Designing a minibinder against a DUF4143 domain-containing protein

The target is a DUF4143 domain-containing protein, with this sequence: MDTGMINALGFSFSKNIGKLMENIVAVELLRQKSGSSSRPGIFYWKDHQHREVDFVIRKGTVVSQLIQVCYDINDPKTRERELKSLIRAKSEMGCSDLLVITWDRESVEEYKGNSIRFVPLWKWLQG

The starting binder is: LYPPEFYFSIKGFKEFYDFVSNDKSLSDEQRKIIQKRIRYAINELEARGLKPDDYLYVRLNRRHR

Modelled complex:
Amino acid sequence: MDTGMINALGFSFSKNIGKLMENIVAVELLRQKSGSSSRPGIFYWKDHQHREVDFVIRKGTVVSQLIQVCYDINDPKTRERELKSLIRAKSEMGCSDLLVITWDRESVEEYKGNSIRFVPLWKWLQG
Amino acid sequence: LYPPEFYFSIKGFKEFYDFVSNDKSLSDEQRKIIQKRIRYAINELEARGLKPDDYLYVRLNRRHR
């Protein structure tokens, strides 16, 4: 029923697409896990201050990648929230591979001394 | 670390497919790449017997594994 609640404001559209992007990323990670002999663990991270990272990839006992999924990273408040969470998770888990999957942004940028890759969904899906 | 939880639906993936079809920021080839993966996702749910309004609840990396 609650489609109207999802579309209540203009940002409802982007939040819905962000969730659908996240779902496609989840499906792709599951597909890759099934084809991998190592069978990496796929996790979600949240701290006591409610910072969140959408996907944490663990190979054995080592966290190998941290992934945020964000349709539009251009809004400064959204950007700050997403990247601050990545840096916090990196600090707790010791991972240097920081990725933001976007709709169309492709770059490598420094944020508070950390290298972060921004990769569009279409390119990330190619592998 | 927490096991991630997802609710997948054929209806949701079809909505995303349509969104991608109408997007003007990507090239035709870029859209086709995303749409191929959306179709894969829909096919997986259909193979499990889901109807368009059903949700598949997925919890990755169960606690005792």

All structures and effects on binding described here are computed predictions, not measurements.

Assuming the I34L+R37L candidate were built, would it bind better than the template (the best design so far, here the starting binder)? Prediction: probably not; they would be about even. In the binder's second helix, R37 forms a salt bridge with target E28 but lies near the like charge of target R31. Leucine gives up both and packs on target I24, V27 and E28, while L34 keeps most of the isoleucine's contacts. Nonpolar packing may offset the lost salt bridge. The template stays.

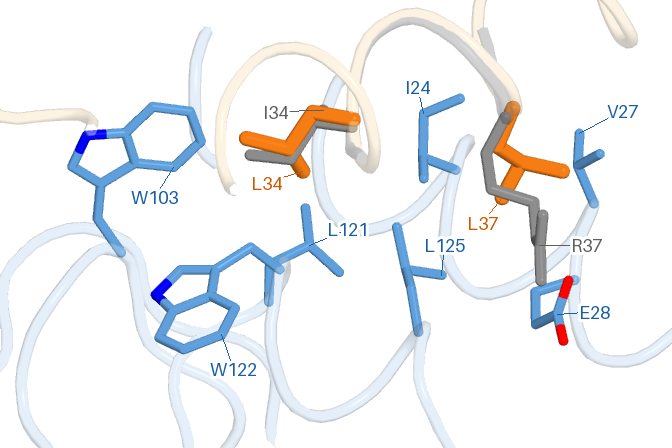
R37L and I34L near target I24, V27, E28, W103 and W122, with old side chains gray, new ones orange and target residues blue. In every panel, a dashed line is a polar contact in that particular model; some don't hold up in repeat predictions, and the text doesn't count them.

Would you keep Q30T+A41M or drop it? Prediction: drop it; binding suffers badly. Both positions lie in the second helix. T30 still touches target W122, and M41 adds target I24 to the alanine's contact with V27. However, binder F16, D23 and S25 lose contacts around target L121 and W103. The long methionine may keep the helix from settling, though either replacement could be responsible.

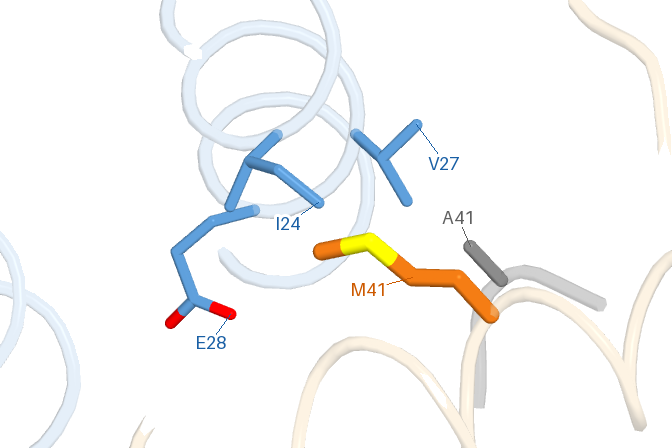
A41M beside target I24, V27 and E28.

Suppose F8Y+L26V is introduced. What happens to binding? Prediction: it decreases, so the template stays. F8, in the binder's first strand, lies on N23, A26 and V27 of a target helix, and tyrosine loses A26. In the loop between the binder's helices, V26 retains the leucine's contact with target W103. A hydroxyl may suit the largely nonpolar patch poorly, but the shorter loop residue could also matter.

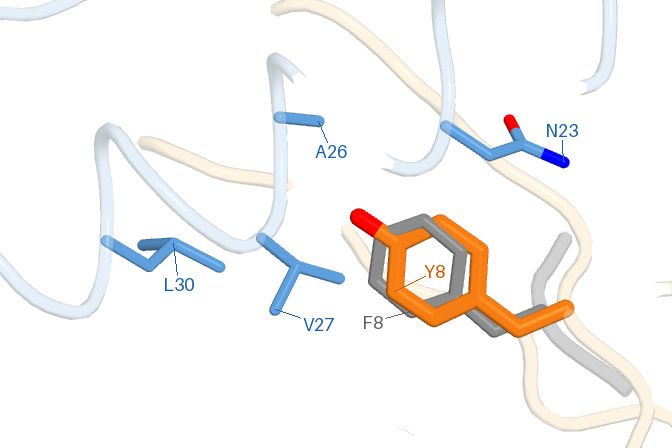
F8Y beside target N23, A26, V27 and L30.

Does F6M+Q30V show enhanced affinity over the template? Prediction: no, it is comparable, and neither replacement is carried forward. In the first strand, M6 keeps the phenylalanine's packing on target A26 and F55 but loses E22. V30 meets target W122 as glutamine did. Position 6 apparently does not require a ring.

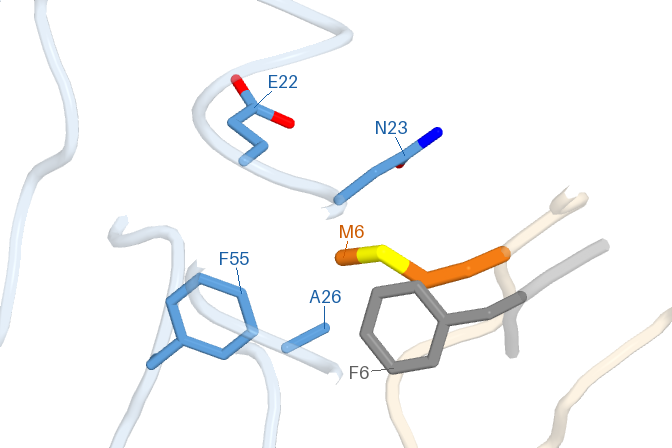
F6M beside target E22, N23, A26 and F55.

Does D23Q+V58I affect how the binder holds the target? Prediction: it does not appear to, and the template stays. Binder loop residues D23 and S25 both lose their hydrogen bonds to target W103, although Q23 still packs there. In the second strand, V58 only grazes target L30, and I58 makes no lasting contact. These hydrogen bonds seem dispensable while the tryptophan remains covered.

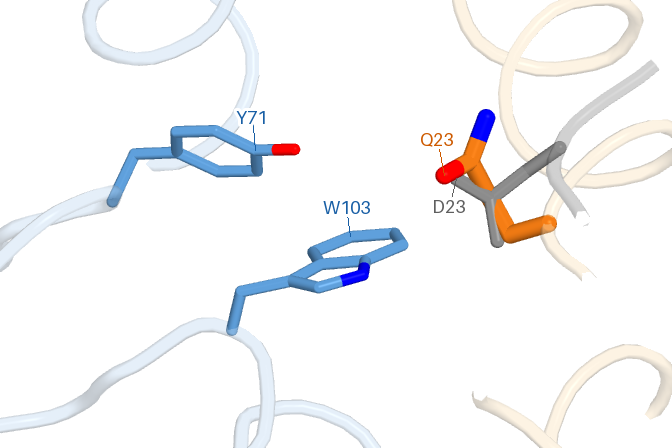
D23Q beside target Y71 and W103.

If F8R+L26V were built, would it beat the template? Prediction: probably not; it would fall short and is set aside. R8 merely brushes target N23, A26 and V27, where phenylalanine packed, and V26 still meets target W103. Both replacements of F8 add polarity and lose packing, suggesting a preference for a nonpolar ring. Both also come with L26V, so the blame cannot be divided.

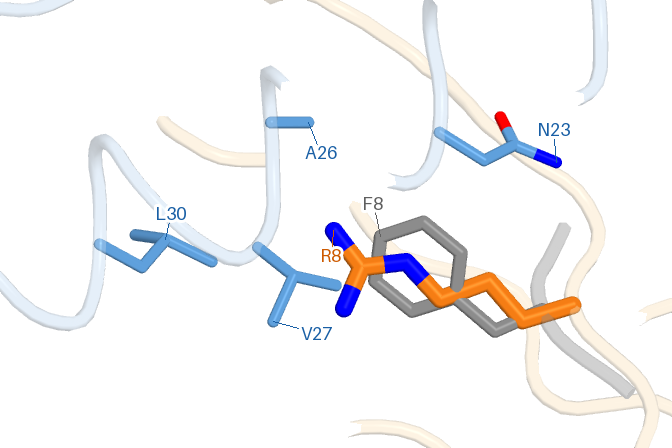
F8R beside target N23, A26, V27 and L30.

Should F6I+F16Y be kept or dropped? Prediction: dropped; binding suffers greatly. F16, in the binder's first helix, fills a hydrophobic pocket of target I17, L20, M21, I24, W103 and L121. The binder shifts, and Y16 retains only L20 of these, touching target F13 and hydrogen bonding to target N23 and the S14 backbone. I6 gives up the phenylalanine's packing on target E22, A26 and F55. The pocket probably cannot accommodate a hydroxyl, though I6 may contribute.

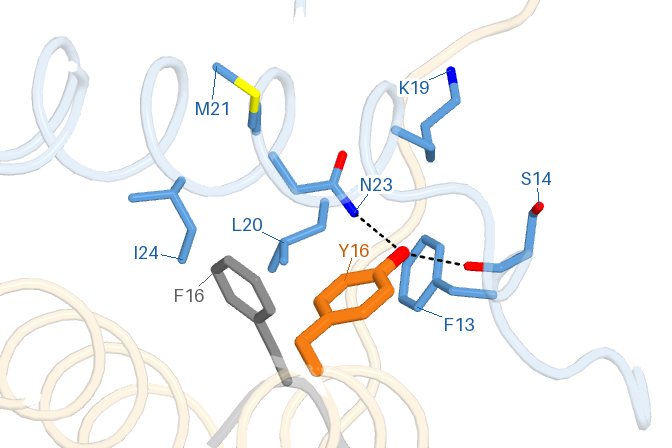
F16Y among target F13, S14, L20, M21, N23 and I24.

What happens to binding with F13Y+Q30W? Prediction: it falls sharply, and the template stays. Y13, in the first helix, still packs on target N23 and I24, and W30 still meets target W122. Nearby, binder F16 loses target L121 and binder I34 loses target L125. Added bulk may loosen the fit, but the contacts do not explain so large a drop.

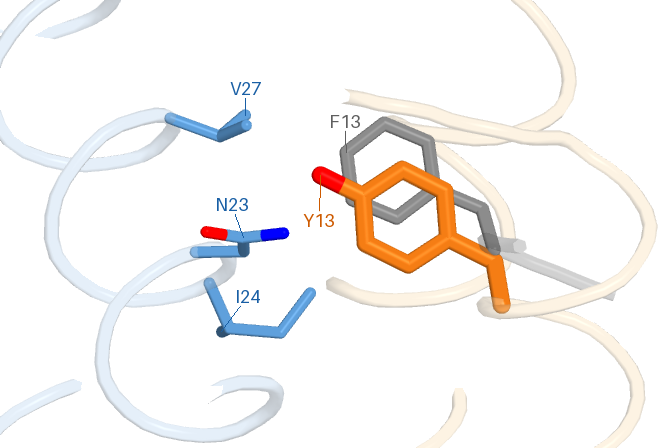
Binder F13Y beside target N23, I24 and V27.

Does Y2P+Y55I show enhanced affinity? Prediction: yes, and it becomes the template. Near the binder's N-terminus, Y2 had a backbone hydrogen bond with target Y44 and packed on Y44 and K46; P2 has no stable contact. Loop residue 55, previously out of contact, now skims target G4, M5 and I6. The binder shifts: its L1 loses target F43, W45 and V56, while its E5, F6 and L60 gain target Y44, N23 and F43, respectively. This exchange offers no clear explanation, and neither replacement can be credited alone.

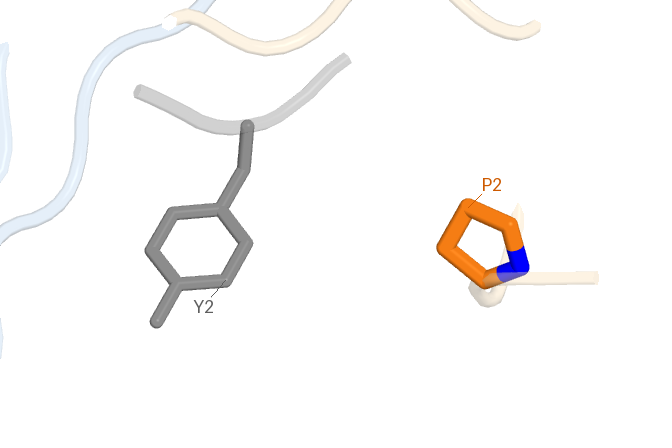
Y2P, with the old binder laid onto the new pose and no target residue close enough to be drawn.

Does F19E+A41L change binding? Prediction: it seems to; binding weakens greatly, and the pair is discarded. F19, in the first helix, packs on target F13, I17, Y71 and W103, and glutamate loses them all. A charge is a poor substitute for a ring on such an aromatic surface. L41 reaches target I24 as M41 did, while binder I38 loses it, so crowding may add to the damage.

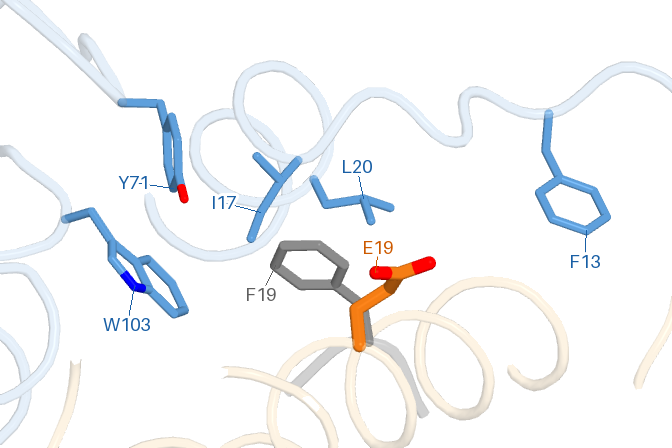
F19E beside target F13, I17, L20, Y71 and W103.

Were G12F+S25I built, would it outdo the template? Prediction: probably not; they would be level, so the template stays. In the first helix, F12 touches target L20 as lightly as glycine did. Loop residue I25 trades the serine's hydrogen bond to target W103 for packing on W103 and D104. This edge of the site seems to accept either chemistry.

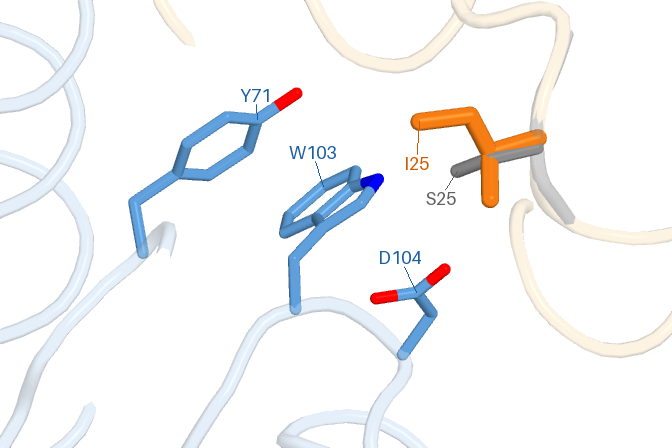
S25I beside target Y71, W103 and D104.

Would you keep P4A+F6Q? Prediction: keep it; binding improves, making this the template. P4 had no stable contact in the previous template. With the binder repositioned, A4 forms a backbone hydrogen bond with target I42 and packs on I42, F43 and F55. Alanine has the backbone NH that proline lacks, which may help it pair with this target strand. Q6 loses the ring's contact with target F55 but hydrogen bonds to target E22 and N23, polar partners suited to an amide. Binder L1 also regains target F43 and W45. Either replacement, or both, could supply the gain.

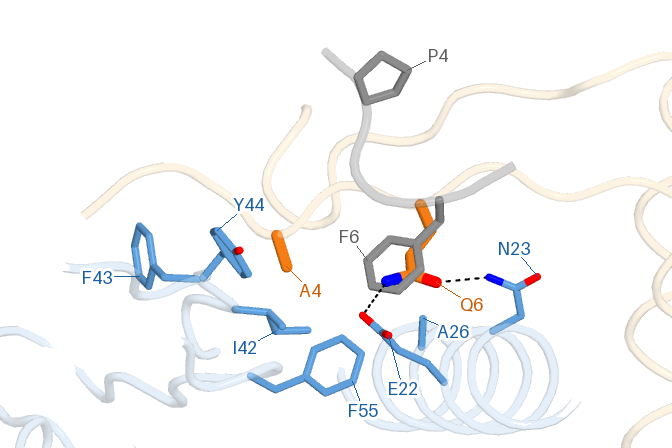
F6Q and P4A beside target E22, N23, A26, I42, F43, Y44 and F55.

Suppose F16N+N61Y comes in. How does binding respond? Prediction: it decreases steeply, and the template stays. The binder moves, and small, polar N16 touches only target L20, leaving the hydrophobic pocket largely unfilled. In the C-terminal loop, N61 hydrogen bonded to target K33 and packed on G41 and F43; Y61 keeps only a backbone hydrogen bond to K33. The vacated pocket is plausibly the greater cost.

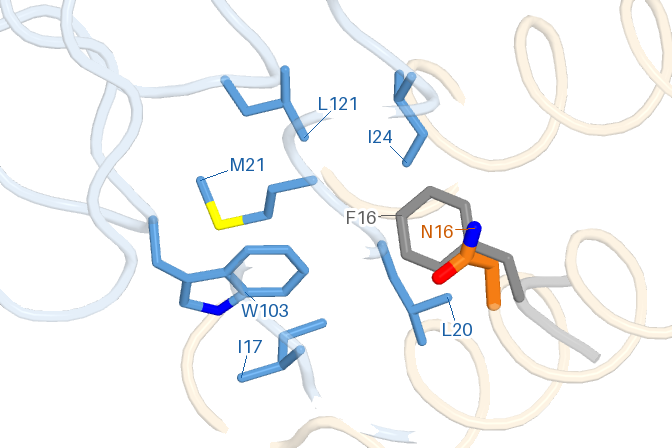
F16N among target I17, L20, M21, I24, W103 and L121.

Is affinity enhanced by F16Y+L60D? Prediction: no, it is greatly diminished, and both are dropped. In a shifted pose, Y16 keeps target L20, M21 and I24 but loses I17, W103 and L121. Loop residue D60 gains a salt bridge with target K33 but gives up the leucine's packing on target A26 and F55. Every candidate altering F16 does far worse, with a different companion each time, which points to phenylalanine as the pocket's best match among those tried.

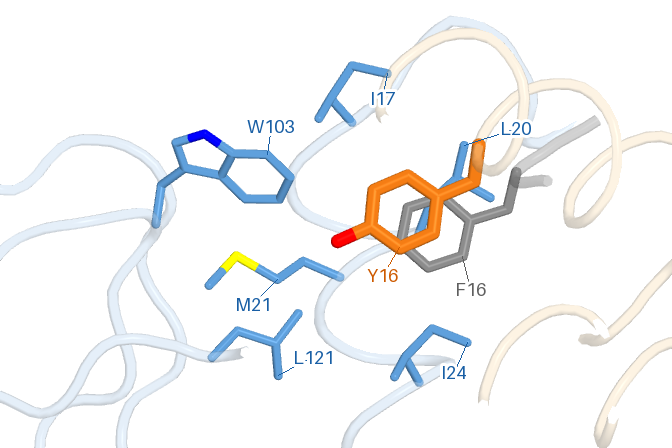
F16Y among target I17, L20, M21, I24, W103 and L121.

Does A4W+Q6Y influence binding? Prediction: it seems to; binding weakens, so the template stays. W4 packs on target Y44 but loses the alanine's backbone bond to target I42 and its packing on I42, F43 and F55. Y6 adds target K19 and F55 and still hydrogen bonds to E22, though not to N23. The binder shifts, its L1 leaves the target, and its N61 and R63 pair with the target Y44 backbone. Tryptophan may be too large for the earlier arrangement.

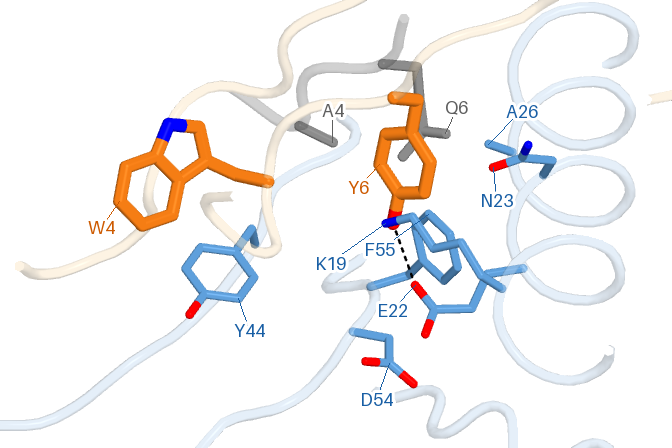
Q6Y and A4W beside target K19, E22, N23, A26, Y44 and F55.

Assuming V20I+N61R were built, would it beat the template? Prediction: probably not; it would fall short and is dropped. I20, in the first helix, packs on target W103 where valine only grazed it, but binder D23 loses its hydrogen bond there and F16 loses target L121. R61 loses the asparagine's contacts with target K33, G41 and F43. Both residues tried at 61 are larger and pack less, and arginine may also be repelled by K33, although neither is tested alone.

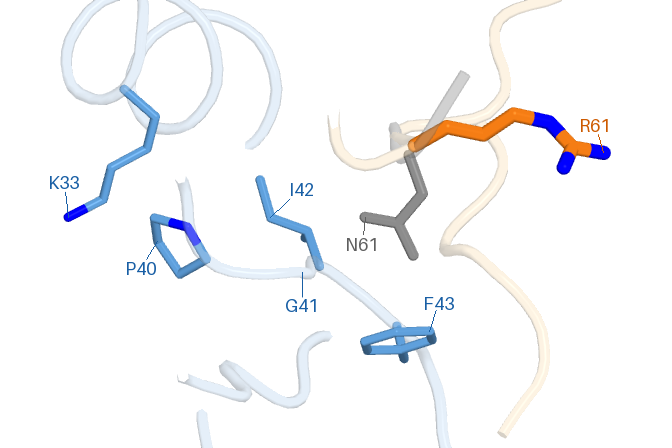
N61R beside target K33, P40, G41, I42 and F43.

The best design overall carries Y2P+P4A+F6Q+Y55I. It is predicted to bind far better than the starting binder, with a confidently modelled interface in which P2 now makes a backbone hydrogen bond with target Y44.

Its sequence is: LPPAEQYFSIKGFKEFYDFVSNDKSLSDEQRKIIQKRIRYAINELEARGLKPDDILYVRLNRRHR

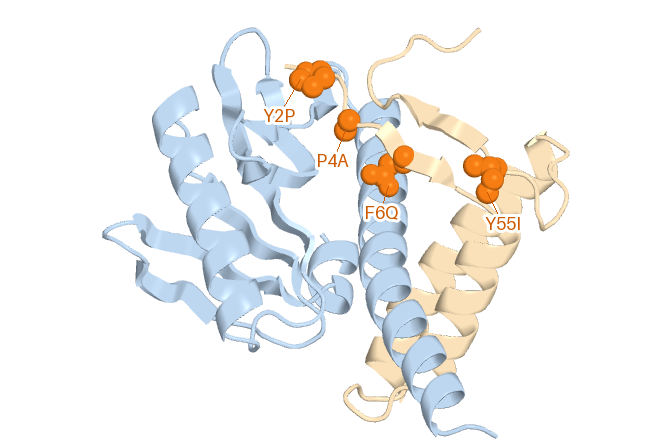
The final complex, with the target pale blue, the binder pale orange and side chains that differ from the start as orange spheres.

What does this target want from a binder? Since replacements came in pairs, preferences at single positions are inferences. The predictions favor a nonpolar core: binder F16 in the pocket around target L20, M21, I24 and L121, F19 against target I17, Y71 and W103, and F8 and F13 along the target helix bearing N23. In the binder's second helix, they favor an aliphatic residue at 34 against target W103 and W122, and a small alanine at 41 against target V27.

Toward the target's strands, the predictions favor a small residue with a free backbone NH at binder position 4, pairing with target I42, together with glutamine at 6 for target E22 and N23. Binder L60 supplies nonpolar packing, and compact N61 suits target K33. Binder positions 23, 25 and 37 appear more tolerant. The predictions argue against hydroxyls or charges on the core positions, and against extra bulk at 4, 41 and 61, even when it adds a contact.